The surface this antibody covers is mostly helical, with a histidine and exposed charges beside a stretch of smaller side chains that runs into a loop. It belongs to holo-[acyl-carrier-protein] synthase from a Nitrospinota bacterium. All structures here are predicted, and every binding outcome is computed from them rather than measured.

Target sequence: MIDFSATLAGGPAIRAGVDICSQYRIRHAAERHGERFIHQVFTEREIAYCSTQADPYPSYTARFAAKEAVMKLLGKGVWVIPFTNVEVGRGAEGRPFIILTGKAEELARELGIKSMDVTISHEKDGYAVAFVTALADPKKPSSGR

Starting antibody Fv: VH: QVQLVQSGAELKKPGSSVKVSCKASGYDFTRYLMNWVKQAPGQGLEWIGRIDPLIGSTHYNQDFKDKATLTVDKSTNTAYMELSSLRSEDTAVYYCARRKKSALADWGQGTLVTVSS VL: DIQMTQSPSTLSASVGDRVTITCKASENIYKYLSWYQQKPGKAPKLLIYGASNLQTGVPSRFSGSGSGTDFTLTISSLQPDDFATYYCGQLKGNTTTFGQGTKVEVK

Here is the predicted structure of the unmutated complex.
Amino acid sequence: MIDFSATLAGGPAIRAGVDICSQYRIRHAAERHGERFIHQVFTEREIAYCSTQADPYPSYTARFAAKEAVMKLLGKGVWVIPFTNVEVGRGAEGRPFIILTGKAEELARELGIKSMDVTISHEKDGYAVAFVTALADPKKPSSGR
Amino acid sequence: QVQLVQSGAELKKPGSSVKVSCKASGYDFTRYLMNWVKQAPGQGLEWIGRIDPLIGSTHYNQDFKDKATLTVDKSTNTAYMELSSLRSEDTAVYYCARRKKSALADWGQGTLVTVSS
Amino acid sequence: DIQMTQSPSTLSASVGDRVTITCKASENIYKYLSWYQQKPGKAPKLLIYGASNLQTGVPSRFSGSGSGTDFTLTISSLQPDDFATYYCGQLKGNTTTFGQGTKVEVK
């Protein structure tokens, strides 16, 4: 048996965030607020990619879930962080990755975040779920000081 | 303020090549896609292609796939379009344009390329 | 490729006229459509993005409507500065295509 509460003392900090989002919520927000909602939430690179799909809304929903998952991982507190400061990029073979800018980047640096990874799953007409993990610098050693 | 400043007019002979530059300022160069558009004399707008300055990936109009090559230099915030094997029908004004709000929001002043024997 | 059919090709109008230009896409482009104005010797200028949103600094006499495949640019009361060529452009997918253009000229 390994007791991880004791064995992780002084190791790297692990952070996580998860979010589930319905496609209906995103379509409804876009219908009520028009293109203003899309351009306020998604970066131009994200919009360009989502537009390549016959129906862009499953891809928008997945990205919204990922942005929310990152916000939860950061635990932003009093920070006001625009959704566009968290971008979902596409890497090799279409694998998603996270790009942080502006206030999201600033907060991640303050938290000592060194790496971040994302995974996304969704259904055609249902929900998207995004799970984000990060490794951060260990907290300063308590002094023997 | 956003500015896209293109290189000057070019006079070229058939069979040669030309490289047009587009220097961007006033925004984060890697956050937005850069597009290139051709307008032959008295003609409409024809999209050539686009480049993602962050990762260098490109998409081309099929008609320009073997004619145009798009590149960027992130250190100078400059996009480039090279046209190869120039022919008289390549005579046109060429524009760079930044994609924002799912539109070509900001345009360079244009570069006239003239191909004559 | 998504084709854009713009009409009319040329439109003769007088100051004060209501001008309507249409653009039809070969497939559903949702609201990934924009309108541009171009004057001789100048670069195109964005007027409308997202089918219906007025670009900053563009006069309110310009408006856009439509979604899917059928789109309209309207100039409610033509002004002398509005004699120009107008283009629609679609930005859905990996490629961009323009309509052939509409020249608005003095009657």

Numbering is sequential along each chain. Antibody residues are marked heavy or light, and all others belong to the target. Each variant is compared with the parent, the best design so far.

## Heavy Ser57Glu and light Tyr30Phe

Heavy Ser57 in CDR-H2 has no steady partner, while light Tyr30 in CDR-L1 lies against target Ala54, Asp55 and Pro56 and hydrogen-bonds to the Ala54 backbone. With glutamate and phenylalanine in their places, does the variant still hold onto the target as well as before?

Yes, and it is predicted to hold even better, so it becomes the parent. Light Phe30 keeps Asp55 and Pro56 without the hydrogen bond, and heavy Glu57 finds no partner. These contacts don't explain the gain.

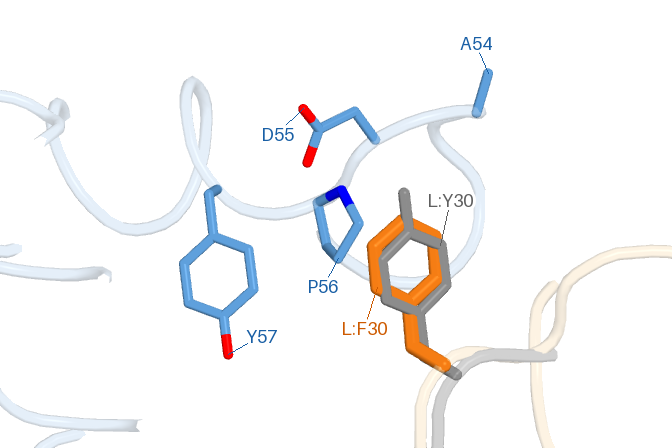
Light Tyr30Phe, with the old side chain gray, the new one orange, and target Ala54, Asp55, Pro56 and Tyr57 blue. In every panel, a dashed line is a polar contact in that particular model; the text counts only contacts that most of the models share.

## Heavy Leu33Val and light Tyr49Asn

Heavy Leu33 in CDR-H1 grazes target Ala48, and light Tyr49 in the framework rests against His39. How does a variant with smaller residues at both positions fare?

It fares worse in the prediction, and the parent stays. Heavy Val33 still grazes Ala48, but light Asn49 lets go of His39. Although CDR-L3 gains backbone hydrogen bonds, the heavy chain loses its salt bridges to Glu44 and Arg45, which may be the greater cost.

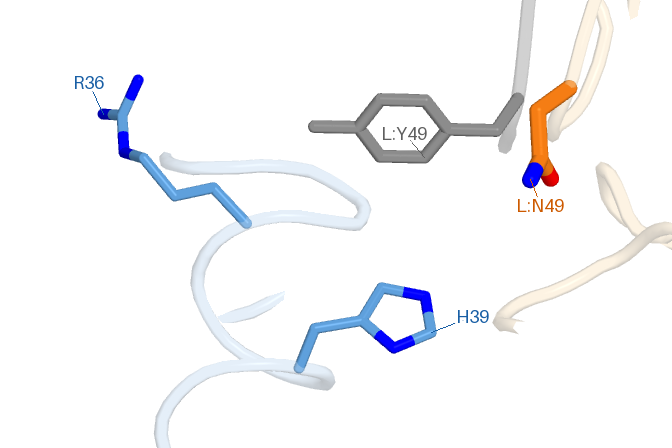
Light Tyr49Asn with target Arg36 and His39.

## Light Gly50Gln and Gly93Thr

Light Gly50 in CDR-L2 just reaches target Glu35, while light Gly93 in CDR-L3 hydrogen-bonds to Ser51 through its backbone. Is binding preserved, improved or reduced when both gain side chains?

Predicted binding is greatly reduced, and the variant is dropped. The antibody cannot be placed reliably on the target, so there are no new contacts to read. Crowding or backbone strain at either former glycine is a possible cause.

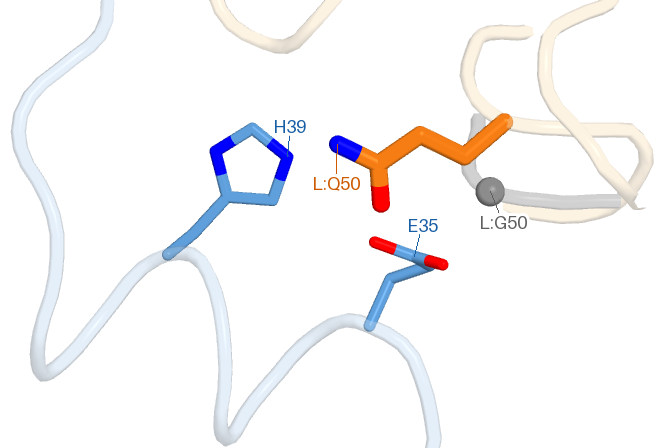
Light Gly50Gln with target Glu35 and His39.

## Light Tyr49Ser and Asn53Arg

Light Tyr49 leans on target His39, and light Asn53 in CDR-L2 brushes Glu35 and Arg36. In which direction do these replacements shift affinity?

Downward: affinity is predicted to drop sharply, so neither is kept. Light Ser49 hydrogen-bonds to Glu35, but light Arg53 brings a positive charge close to Arg36, and CDR-L1 loses packing against Glu35 and Pro56. Repulsion and poorer packing plausibly outweigh the new contacts.

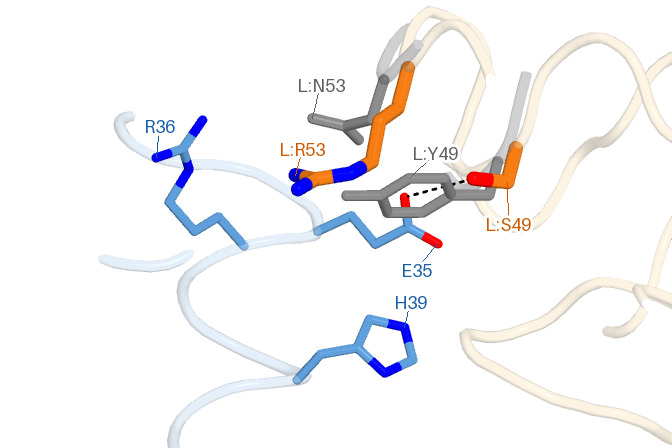
Light Asn53Arg and Tyr49Ser with target Glu35, Arg36 and His39.

## Heavy Arg31Lys and light Lys92Arg

Heavy Arg31 in CDR-H1 skims target Thr43, Glu44, Arg45 and Thr84. Light Lys92 in CDR-L3 hydrogen-bonds to the backbones of Ser51 and Gln53. How does this exchange of positive side chains fare?

It is computed to fare worse and is set aside. Light Arg92 keeps the hydrogen bonds, while heavy Lys31 skims only Arg45. Packing against Ala48, Asp55 and Pro56 thins elsewhere, suggesting that shape matters even when charge is conserved.

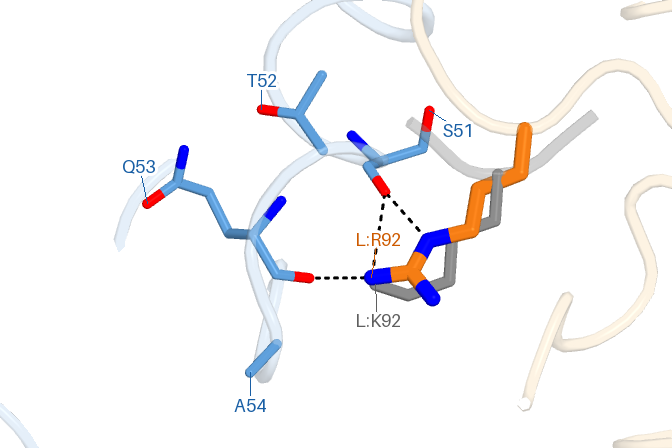
Light Lys92Arg with target Ser51, Thr52, Gln53 and Ala54.

## Heavy Asp52Glu and Arg99Leu

Heavy Asp52 in CDR-H2 forms a salt bridge with target Arg45. Heavy Arg99 in CDR-H3 forms another with Glu44 and sits against Ala48. With both replaced, does the variant hold on as well as before?

No, it is predicted to hold far less well, and the parent stands. No trustworthy bound arrangement emerges. Leucine cannot form a salt bridge, and the longer glutamate may misplace its charge, so either could be responsible.

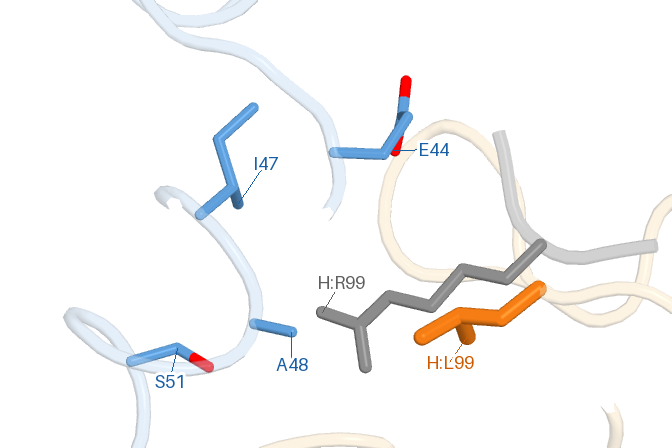
Heavy Arg99Leu with target Glu44, Ile47, Ala48 and Ser51.

## Heavy Tyr32Asp and light Gly93Ser

Heavy Tyr32 in CDR-H1 lies against target Glu44, and light Gly93 hydrogen-bonds to Ser51. Do these replacements preserve, improve or reduce binding?

Modelled binding is preserved, which leaves the parent in place. Heavy Asp32 sits near the like-charged Glu44, and light Ser93 only brushes Thr52. New backbone hydrogen bonds from light Lys92 to Ser51 and Thr52 may compensate, along with heavy Arg99 settling against Glu44.

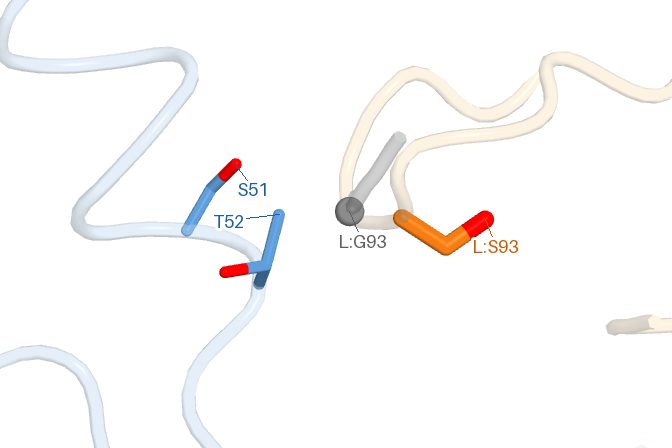
Light Gly93Ser with target Ser51 and Thr52.

## Heavy Leu33Phe and Lys100Ser

Heavy Leu33 makes only glancing contact with target Ala48, as does heavy Lys100 in CDR-H3 with Glu44. Which way does affinity move with phenylalanine and serine here?

Upward: predicted affinity rises, and this variant becomes the parent. Heavy Phe33 presses against Arg45 and Ala48, while heavy Arg99 gives up Ala48 and heavy Ser100 stays at the fringe of Glu44. The ring may fill space that leucine leaves open, though this variant cannot separate the two replacements.

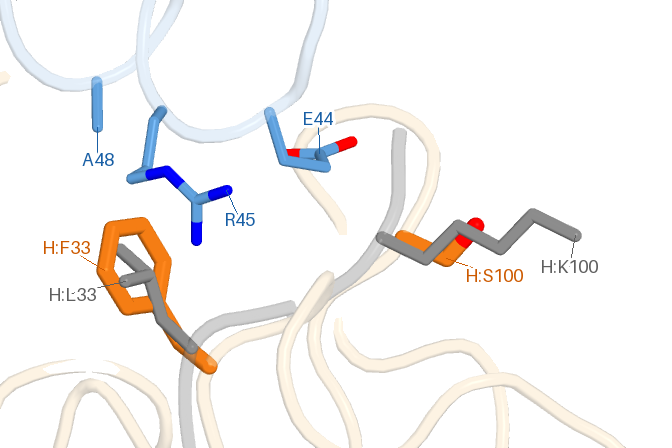
Heavy Leu33Phe and Lys100Ser with target Glu44, Arg45 and Ala48.

## Heavy Lys101Tyr and light Tyr32Phe

Heavy Lys101 in CDR-H3 rests on target His39 and makes backbone hydrogen bonds to His39 and Glu44. Light Tyr32 in CDR-L1 contacts Ser51 and Pro56 and hydrogen-bonds to Tyr60. How does the variant fare against its parent?

It is predicted to fare better, and both replacements carry forward. Heavy Tyr101 keeps the lysine's contacts, although light Tyr49 parts from His39. Light Phe32 loses the Tyr60 bond and lies against Ile47 and Ser51. A better nonpolar fit at Ile47 or an aromatic neighbour for His39 could explain the gain.

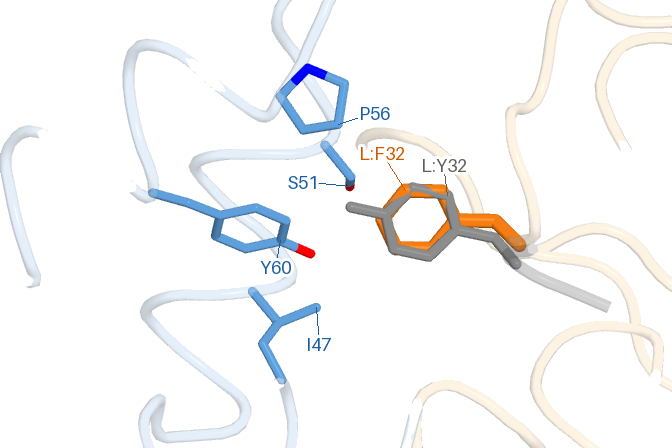
Light Tyr32Phe with target Ile47, Ser51, Pro56 and Tyr60.

## Heavy Ser100Lys and light Asn53Thr

Heavy Ser100 grazes target Glu44, and light Asn53 grazes Glu35 and Arg36. With lysine restored and threonine introduced, does the variant hold on as well?

Yes, about as well by prediction, and the parent is retained. Heavy Lys100 and light Thr53 scarcely reach Glu44 and Glu35, respectively. The apparent indifference at heavy position 100 hints that heavy Phe33 drives the earlier gain.

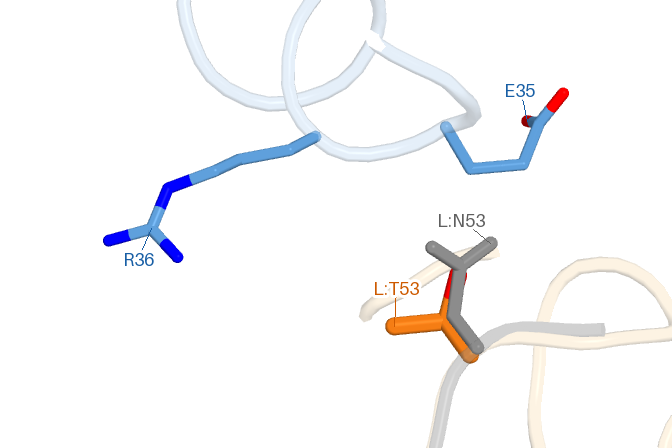
Light Asn53Thr with target Glu35 and Arg36.

## Heavy Asp28Thr and light Phe30Tyr

Heavy Asp28 in CDR-H1 makes no lasting contact, while light Phe30 covers target Ala54, Asp55 and Pro56. Is binding preserved, improved or reduced after these replacements?

It is preserved in the model, and neither is adopted. Heavy Thr28 also lacks a partner, and light Tyr30 meets Asp55 and Pro56. Either ring seems to suit this patch.

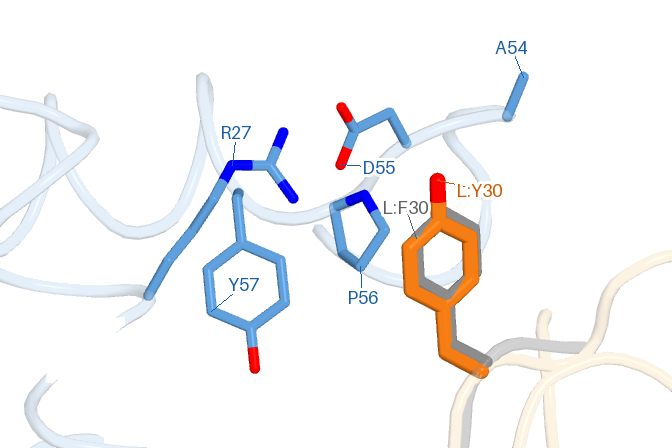
Light Phe30Tyr with target Arg27, Ala54, Asp55, Pro56 and Tyr57.

## Heavy Ser100Lys and light Leu91Asp

Heavy Ser100 sits at the edge of target Glu44, and light Leu91 in CDR-L3 just brushes Ser51. In which direction does placing charges here shift affinity?

In neither: predicted affinity is about unchanged, so the parent stays. Both new residues keep the same faint contacts, and light Tyr49 regains His39. These side chains probably engage the target too little for their charge to matter much.

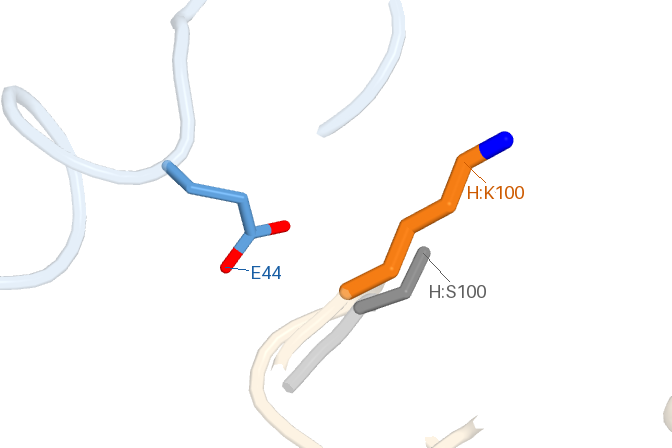
Heavy Ser100Lys with target Glu44.

## Light Phe30Tyr and Asn53Thr

Light Phe30 lies along target Ala54 through Pro56, and light Asn53 skims Glu35 and Arg36. How do these replacements fare together?

They fare about equally with the parent in the prediction and are not kept. Light Tyr30 adds a hydrogen bond to the Ala54 backbone, and light Thr53 settles against Arg36. The new bond may merely repay the cost of taking its partners out of water.

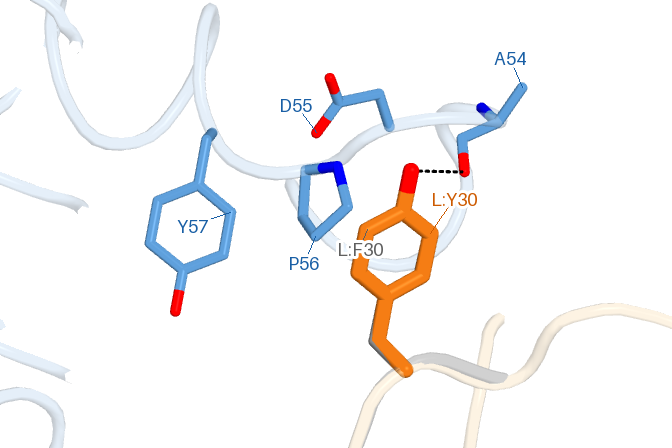
Light Phe30Tyr with target Ala54, Asp55, Pro56 and Tyr57.

## Heavy Gly56Asp and light Phe30Tyr

Heavy Gly56 in CDR-H2 has no consistent partner, while light Phe30 covers target Ala54 through Pro56. Does this variant hold on as well as the parent?

Yes, its computed grip is much the same, and the parent continues. Heavy Asp56 remains unengaged, while light Tyr30 hydrogen-bonds to Ala54 and rests on Asp55 and Pro56. Again, the hydroxyl appears to make little difference.

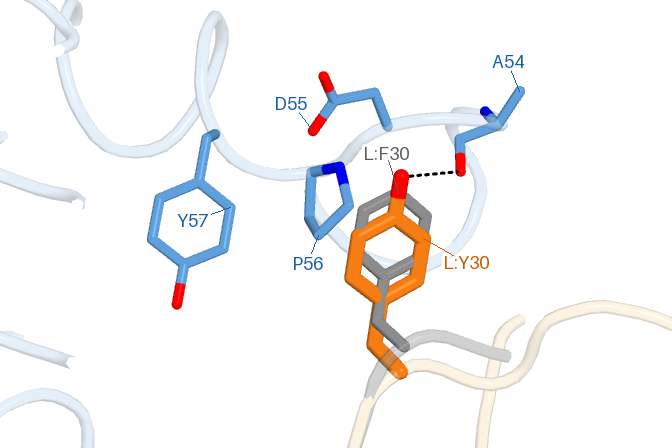
Light Phe30Tyr alongside target Ala54 through Tyr57.

## Heavy Arg99Lys and light Asn53Thr

Heavy Arg99 forms its salt bridge with target Glu44, and light Asn53 lightly touches Glu35 and Arg36. Do lysine and threonine preserve, improve or reduce binding?

Predicted binding is reduced, and the variant is discarded. Heavy Lys99 only grazes Glu44 and Ala48, heavy Ser102 loses its backbone hydrogen bond to Glu44, and light Lys31 leaves Glu35. Light Thr53 keeps its faint contacts and is tolerated in other variants, so suspicion falls on the lysine, which lacks arginine's broad, flat hydrogen-bonding group.

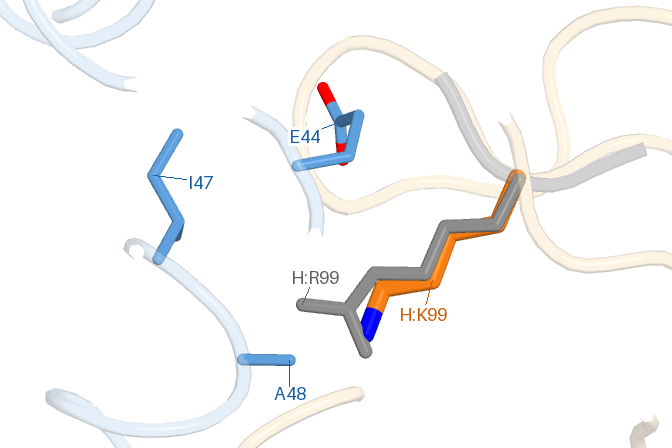
Heavy Arg99Lys with target Glu44, Ile47 and Ala48.

## What this target wants

The best design combines heavy Leu33Phe, Ser57Glu, Lys100Ser and Lys101Tyr with light Tyr30Phe and Tyr32Phe. It is predicted to bind far better than the starting antibody, with a confidently modelled interface.

Final sequence: VH: QVQLVQSGAELKKPGSSVKVSCKASGYDFTRYFMNWVKQAPGQGLEWIGRIDPLIGETHYNQDFKDKATLTVDKSTNTAYMELSSLRSEDTAVYYCARRSYSALADWGQGTLVTVSS VL: DIQMTQSPSTLSASVGDRVTITCKASENIFKFLSWYQQKPGKAPKLLIYGASNLQTGVPSRFSGSGSGTDFTLTISSLQPDDFATYYCGQLKGNTTTFGQGTKVEVK

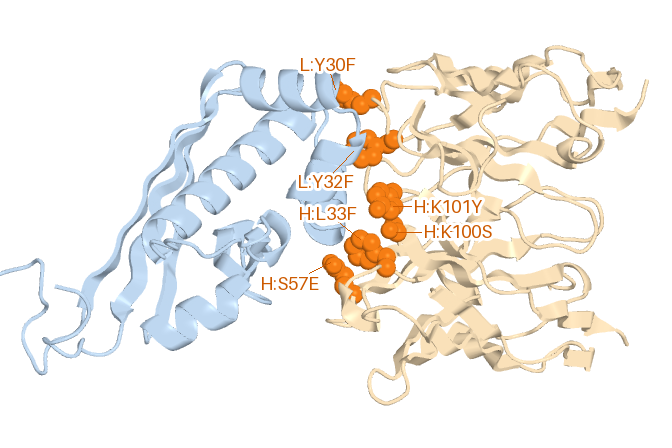
The final complex, with the target pale blue, the antibody pale orange, and side chains that differ from the start as orange spheres.

The predictions favor closely matched charges at the core: heavy Arg99 for target Glu44 and heavy Asp52 for target Arg45. Backbone hydrogen bonds from heavy Tyr101 and Ser102 also engage target Glu44, while light Lys92 and Gly93 hold the region around target Ser51.

Around that core, they favor aromatic rings: heavy Phe33 against Arg45 and Ala48, heavy Tyr101 against His39, light Phe32 against Ile47 and Ser51, and either phenylalanine or tyrosine at light position 30. Because the replacements come in pairs, individual credit remains an inference. Heavy positions 28, 56 and 100 and light position 91 appear tolerant.

The predictions discourage replacing the salt-bridging residues, even with the same charge. They also count against shrinking light Tyr49, placing arginine beside target Arg36, combining heavy Arg31Lys with light Lys92Arg, and enlarging light Gly50 and Gly93 together.